Biochemist: The target is large ribosomal subunit protein uL23m from Planctomycetota, or possibly one domain of it: MHLANTRNAYSFEVHPKSNKIQIRSAVEQLYNVKVLEVRTANIKGKPRRRGRFIGLTRHWKKAVVVLHKDNRIDLF

The starting binder is a nanobody: QLQLVESGGGLVQAGGSLRLSCTASGSTIRMGWFRQGPGKEREFVAVIAVVLGLKYYVDSVKGRFTISRDNAKNTLYLQMNSLKSEDTAVYYCAARSADPYQENYWGKGTRVTVSS

This is the structural model for those sequences.
Amino acid sequence: MHLANTRNAYSFEVHPKSNKIQIRSAVEQLYNVKVLEVRTANIKGKPRRRGRFIGLTRHWKKAVVVLHKDNRIDLF
Amino acid sequence: QLQLVESGGGLVQAGGSLRLSCTASGSTIRMGWFRQGPGKEREFVAVIAVVLGLKYYVDSVKGRFTISRDNAKNTLYLQMNSLKSEDTAVYYCAARSADPYQENYWGKGTRVTVSS
Repeated sequence: MHLANTRNAYSFEVHPKSNKIQIRSAVEQLYNVKVLEVRTANIKGKPRRRGRFIGLTRHWKKAVVVLHKDNRIDLF
Repeated sequence: QLQLVESGGGLVQAGGSLRLSCTASGSTIRMGWFRQGPGKEREFVAVIAVVLGLKYYVDSVKGRFTISRDNAKNTLYLQMNSLKSEDTAVYYCAARSADPYQENYWGKGTRVTVSS
């Protein structure tokens, strides 16, 4: 399924310790595609209330991976 | 040959939760979930790769479903929260094997019904 709209880009959740070089290599090998760009962002936990307690949700890393125009991620 | 065995399907009220499991008989490079609702084509739900734990979700389930894997048990999970009637489907486990042929394998499916 092709999920990119205007930029042929896919958003992944990745391990927080991953860097852009590792993410590019993993996506290219796993999906046999050419990656043009990797952007990452650390997503902070959000406050949430559980009765009288307030805590944070888990932090995670988002990776936006932009593919060559002729490539698509084939999920299976 | 890789075998996949799903479990955890059932009947649940809207707003409820279910956790699906899938145990693989061998090593995989990625595993995921697809679903087929009544009268619809099979659609992608989520995938997790062994490398870096890369996870990808279809937009309709983001924030509600969480894919995860227990490497020691070779078991894939799908935690489904805030279930809606449109989530009603047969859910299929899928995997790409880690052997040199890297073939795709499918489970027989587990039925999830979400009642209003």

Where do they meet?

Structural biologist: The target offers a strand from Tyr10 to Val14, a helical face bearing Gln22, Ile23, Ala26, Val27, Leu30 and Tyr31, and loop residues including His15, Ser18, Leu75 and Phe76. Numbering is sequential along each chain, with no antibody scheme. Every structure and outcome here is computed rather than measured.

Biochemist: Each trial alters the incumbent, the best binder so far. Does Arg30→Met, in the first binding loop, CDR1, weaken or strengthen binding?

Structural biologist: It is predicted to weaken it, so the starting design stays. Arg30 hydrogen-bonds to the target's Leu30 backbone and lies against Tyr31 and Phe76. Methionine's side chain cannot make that bond, but the variant has no reliable placement, leaving the cause uncertain.

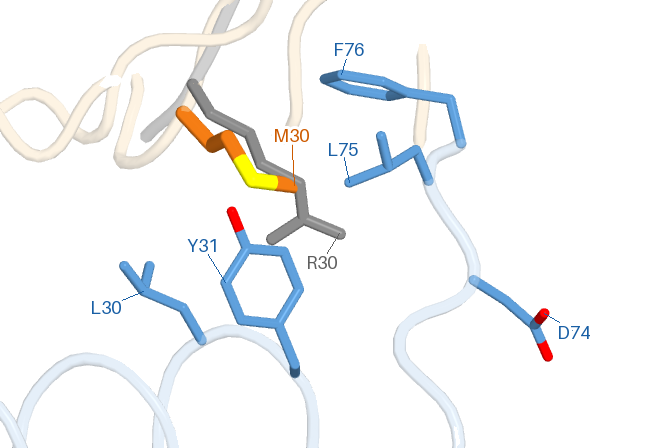
Arg30→Met, with the old side chain gray, the new one orange, and target residues including Leu30, Tyr31 and Phe76 blue. Here and below, any dashes link polar atoms that lie close in one sampled model; the description keeps to bonds found in a majority of the models.

Biochemist: Does Leu54→Met, in CDR2, strengthen the binder's hold?

Structural biologist: Yes, predicted binding strengthens, making this the incumbent. Leucine meets only the target's Val14, while methionine also reaches Phe12 and Val27. Its longer, flexible chain probably suits the hydrophobic space between strand and helix. The binder's Arg30 also gains a hydrogen bond to the target's Leu75 backbone.

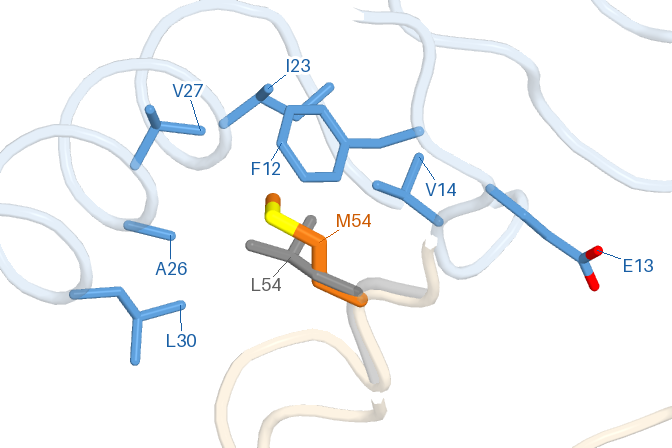
Leu54→Met with target residues Phe12, Val14 and Val27.

Biochemist: Judge Val47→Ile, at the start of CDR2: does binding drop?

Structural biologist: No, it holds about steady in the prediction, and valine stays. Isoleucine keeps the contact with the target's Phe76 and adds Leu75, without evident benefit.

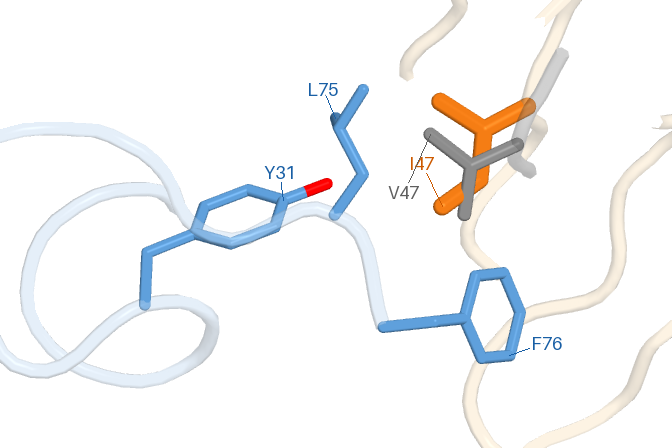
Val47→Ile with target residues Tyr31, Leu75 and Phe76.

Biochemist: I only have budget for substitutions that improve binding. Does Arg30→Tyr qualify?

Structural biologist: It doesn't; predicted binding falls sharply. Tyrosine still meets the target's Phe76 but loses Tyr31 and the hydrogen bonds to the Leu30 and Leu75 backbones. Contacts shift elsewhere too, suggesting that the rigid ring fits poorly.

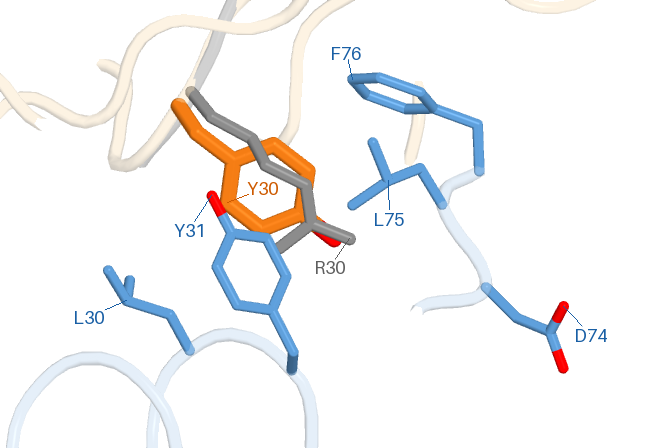
Arg30→Tyr with target residues Leu30, Tyr31, Leu75 and Phe76.

Biochemist: Does Leu52→Phe, in CDR2, weaken or strengthen binding?

Structural biologist: It greatly weakens predicted binding. Leu52 nestles against the target's Ser18, Gln22, Ile23 and Ala26, and its backbone hydrogen-bonds to that of His15. Phenylalanine may be too bulky there, though the variant cannot be placed with confidence.

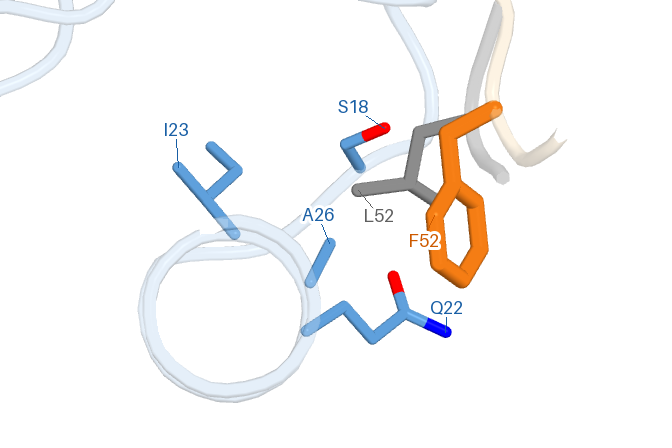
Leu52→Phe with target residues Ser18, Gln22, Ile23 and Ala26.

Biochemist: Does Ala94→Trp, at the base of CDR3, tighten the hold?

Structural biologist: No, binding is expected to get far weaker. Alanine's methyl sits against the target's Phe76, so tryptophan plausibly takes up space that ring needs. No dependable bound arrangement emerges to confirm this.

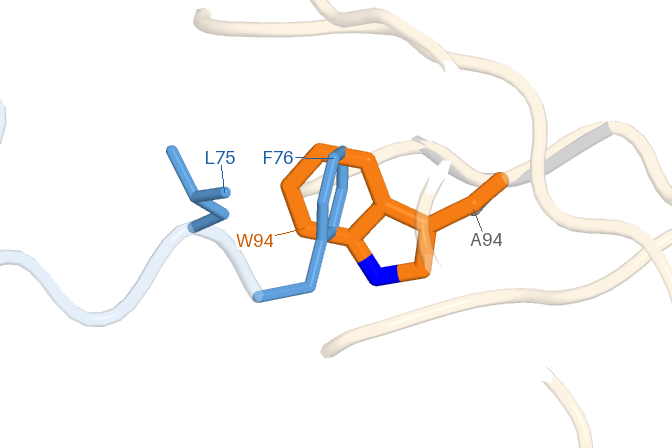
Ala94→Trp, laid onto the earlier design's pose, with target residues Leu75 and Phe76.

Biochemist: Judge Leu52→Asn: does binding drop?

Structural biologist: Yes, modelled binding drops. Asparagine only grazes the target's Ala26 and Leu30, losing leucine's packing and the His15 bond, and the binder's Val51 slips off the target's Ala26. Asparagine is near leucine in size but probably too polar.

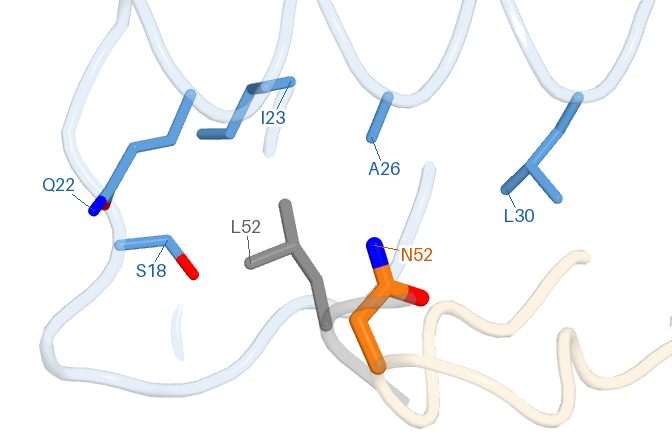
Leu52→Asn with target residues Ile23, Ala26 and Leu30.

Biochemist: Does Gly53→Asp, in CDR2, earn a place in my budget?

Structural biologist: It does; predicted binding goes up, and Asp53 joins Met54 in the incumbent. Glycine skims the target's Glu13, and aspartate merely skims Glu13 and Val14, so the contacts don't explain the gain.

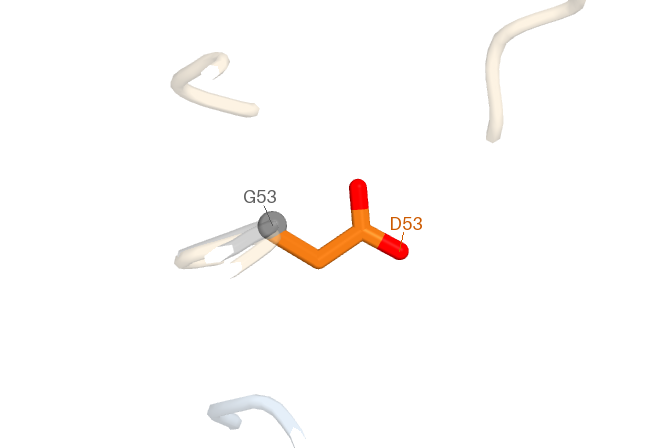
Gly53→Asp, with no target residue close enough to be drawn.

Biochemist: Does Leu52→Val weaken or strengthen binding?

Structural biologist: It weakens it severely in the prediction. Of leucine's target partners, valine keeps only Ala26, and the His15 bond disappears. The binder's Ala49 and Val51 also lose helix contacts, although Met54 gains the target's Ile23. Valine seems too short to seat the loop.

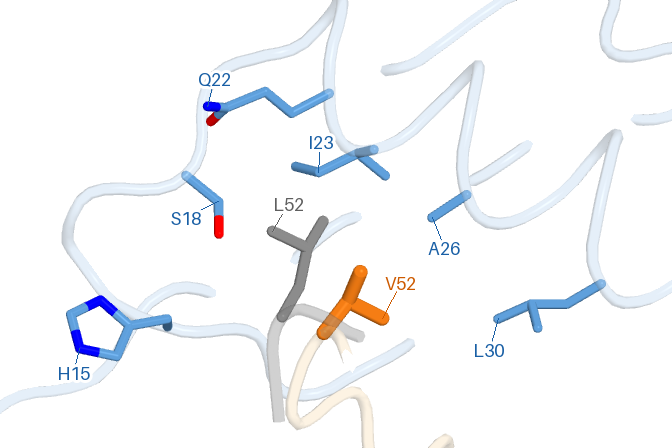
Leu52→Val with target residues His15, Gln22, Ile23 and Ala26.

Biochemist: On the present incumbent, does Arg30→Met strengthen the hold?

Structural biologist: Yes, computed binding strengthens, and Met30 is carried forward. Methionine keeps the packing against the target's Tyr31 and Phe76, while the binder's Arg96 takes over hydrogen bonding to the target's Leu30 backbone. The binder's Phe34 and Val47 also gain contact with the target's Leu75.

That handover may make Arg30 dispensable. The same substitution fares worse without Met54 and Asp53, so context matters, but no trial separates their roles in the reversal.

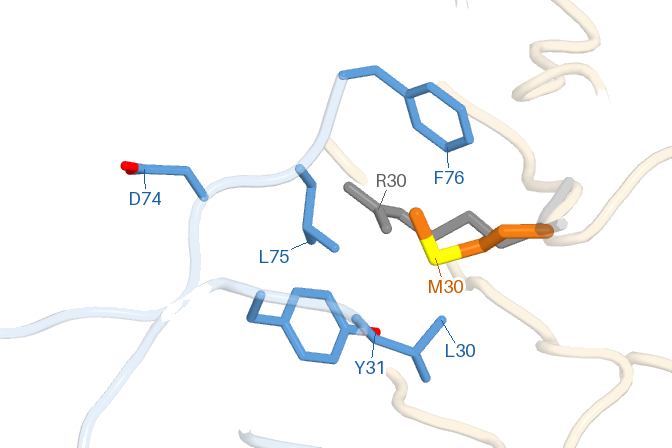
Arg30→Met with target residues Leu30, Tyr31, Leu75 and Phe76.

Biochemist: Judge Tyr56→Asp, on the strand leaving CDR2: does binding drop?

Structural biologist: Yes, predicted binding drops steeply. Tyrosine rests against the target's Tyr10, Phe12 and Leu75, whereas aspartate just brushes Ser11, and contacts rearrange elsewhere. A short, charged side chain is presumably a poor cover for this hydrophobic patch.

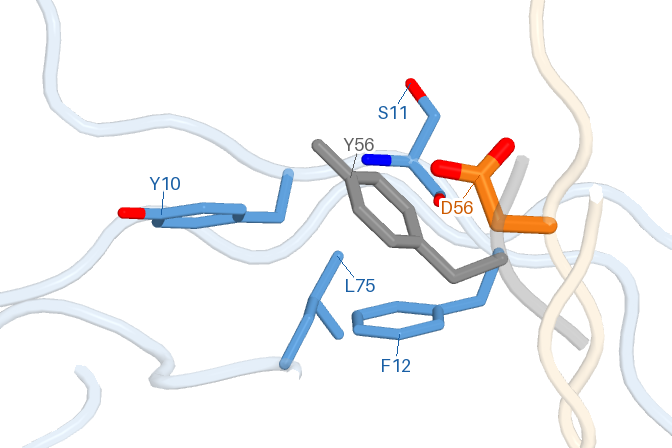
Tyr56→Asp with target residues Tyr10, Ser11, Phe12 and Leu75.

Biochemist: Does Ala94→Ser qualify for my budget?

Structural biologist: It doesn't; predicted binding is essentially flat, so alanine stays. Both touch the target's Phe76, though the binder's Val47 loses the target's Leu75. Set beside tryptophan, serine suggests that small size is what matters here.

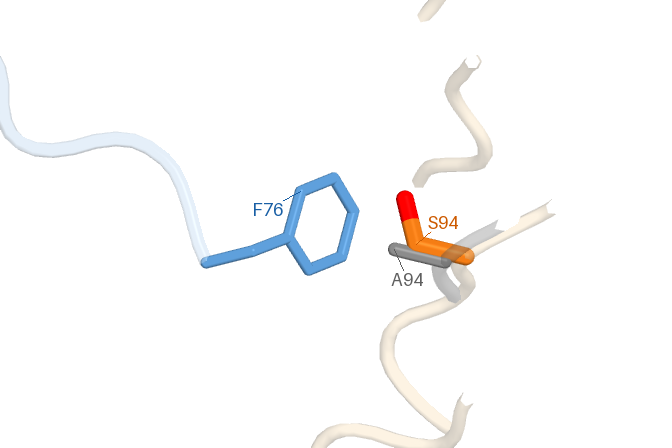
Ala94→Ser with target residue Phe76.

Biochemist: Does Tyr56→Val weaken or strengthen binding?

Structural biologist: It weakens modelled binding, though less than aspartate does. Valine retains the target's Phe12 and Leu75 but misses Tyr10. Hydrophobicity apparently does part of the job, with the aromatic ring supplying extra reach.

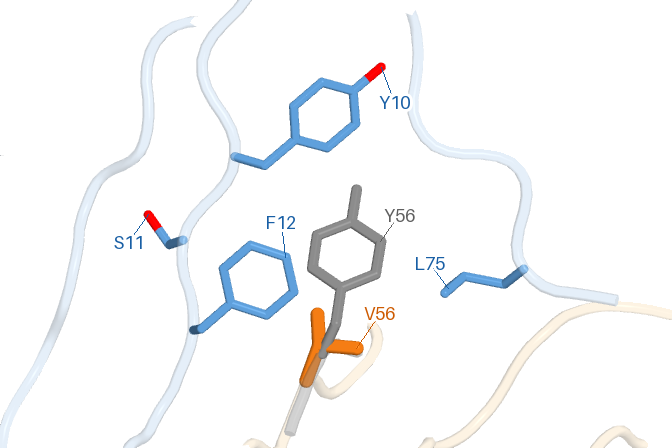
Tyr56→Val with target residues Tyr10, Phe12 and Leu75.

Biochemist: Does Gly32→Ala, at the end of CDR1, strengthen the hold?

Structural biologist: No, predicted binding stays roughly where it is, and glycine remains. The added methyl turns a glancing contact with the target's Phe76 into packing, and the binder's Arg96 also reaches that ring. However, the binder's Tyr56 loses the target's Leu75, perhaps offsetting those gains.

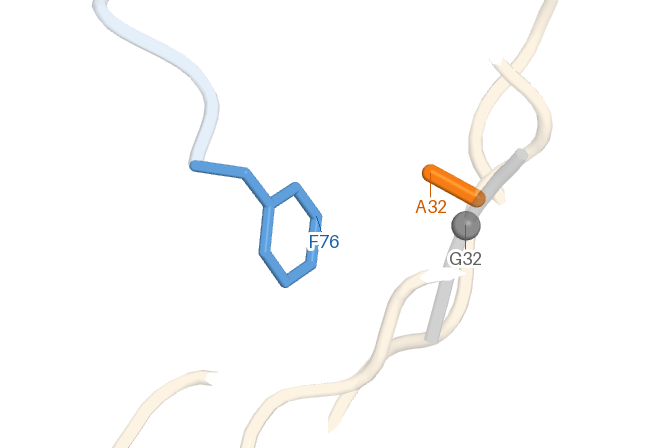
Gly32→Ala with target residue Phe76.

Biochemist: Judge Leu52→Val with Met30 in place: does binding drop?

Structural biologist: Yes, the predicted drop is again large. Valine keeps the target's Ala26 but loses Ser18, Gln22, Ile23 and the His15 bond, while the binder's Ala49 and Val51 lose their helix contacts. The apparent need for leucine's reach persists in this background.

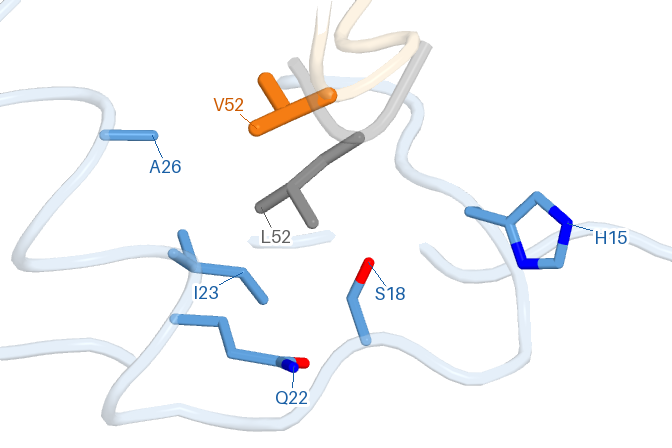
Leu52→Val with target residues His15, Ser18, Gln22, Ile23 and Ala26.

Biochemist: Is Ala95→Gly, at the base of CDR3, worth my budget?

Structural biologist: It isn't; computed binding is about level, and the incumbent stands. Either residue scarcely reaches the target's Phe76, so the methyl probably contributes little to the interface.

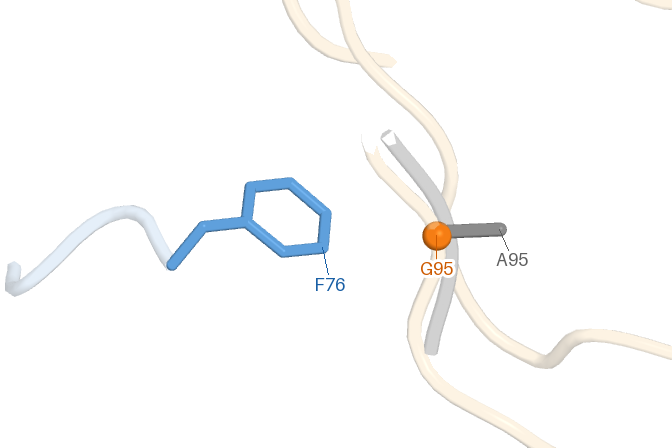
Ala95→Gly with target residue Phe76.

Biochemist: Which design is best overall?

Structural biologist: The one carrying Leu54→Met, Gly53→Asp and Arg30→Met. It is predicted to bind far better than the start, with a confidently modelled interface: QLQLVESGGGLVQAGGSLRLSCTASGSTIMMGWFRQGPGKEREFVAVIAVVLDMKYYVDSVKGRFTISRDNAKNTLYLQMNSLKSEDTAVYYCAARSADPYQENYWGKGTRVTVSS

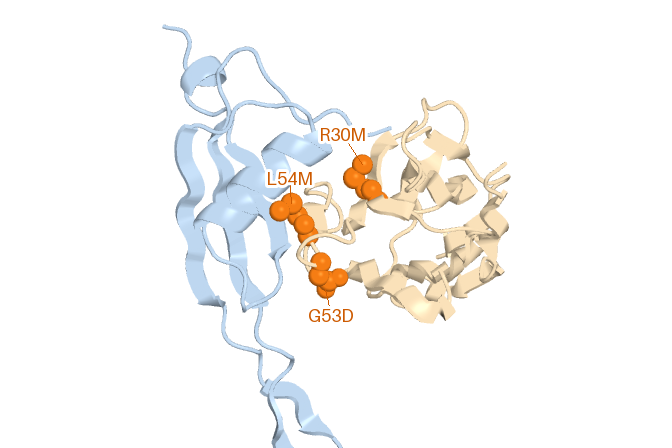
The whole final complex, with the target pale blue, the binder pale orange and the changed side chains Met30, Asp53 and Met54 as orange spheres.

Biochemist: So what does this target want from a binder?

Structural biologist: The predictions favor closely fitted hydrophobic side chains supported by backbone hydrogen bonds. On the binder, that means Leu52 against the helix, flexible Met54 between helix and strand, and aromatic Tyr56 over the target's Tyr10, Phe12 and Leu75. The binder's Leu52 and Lys55 pair backbones with the target's His15 and Glu13, and Lys55 adds a salt bridge to that glutamate. Asp53 is favored for reasons that remain unclear.

Around the target's Phe76, the predictions favor a small binder residue at 94 and methionine at 30, the latter shown only alongside Met54 and Asp53. They disfavor phenylalanine, valine or asparagine at 52, aspartate or valine at 56, tyrosine at 30 and tryptophan at 94, while slightly more bulk at 32 or 47 brings no clear gain.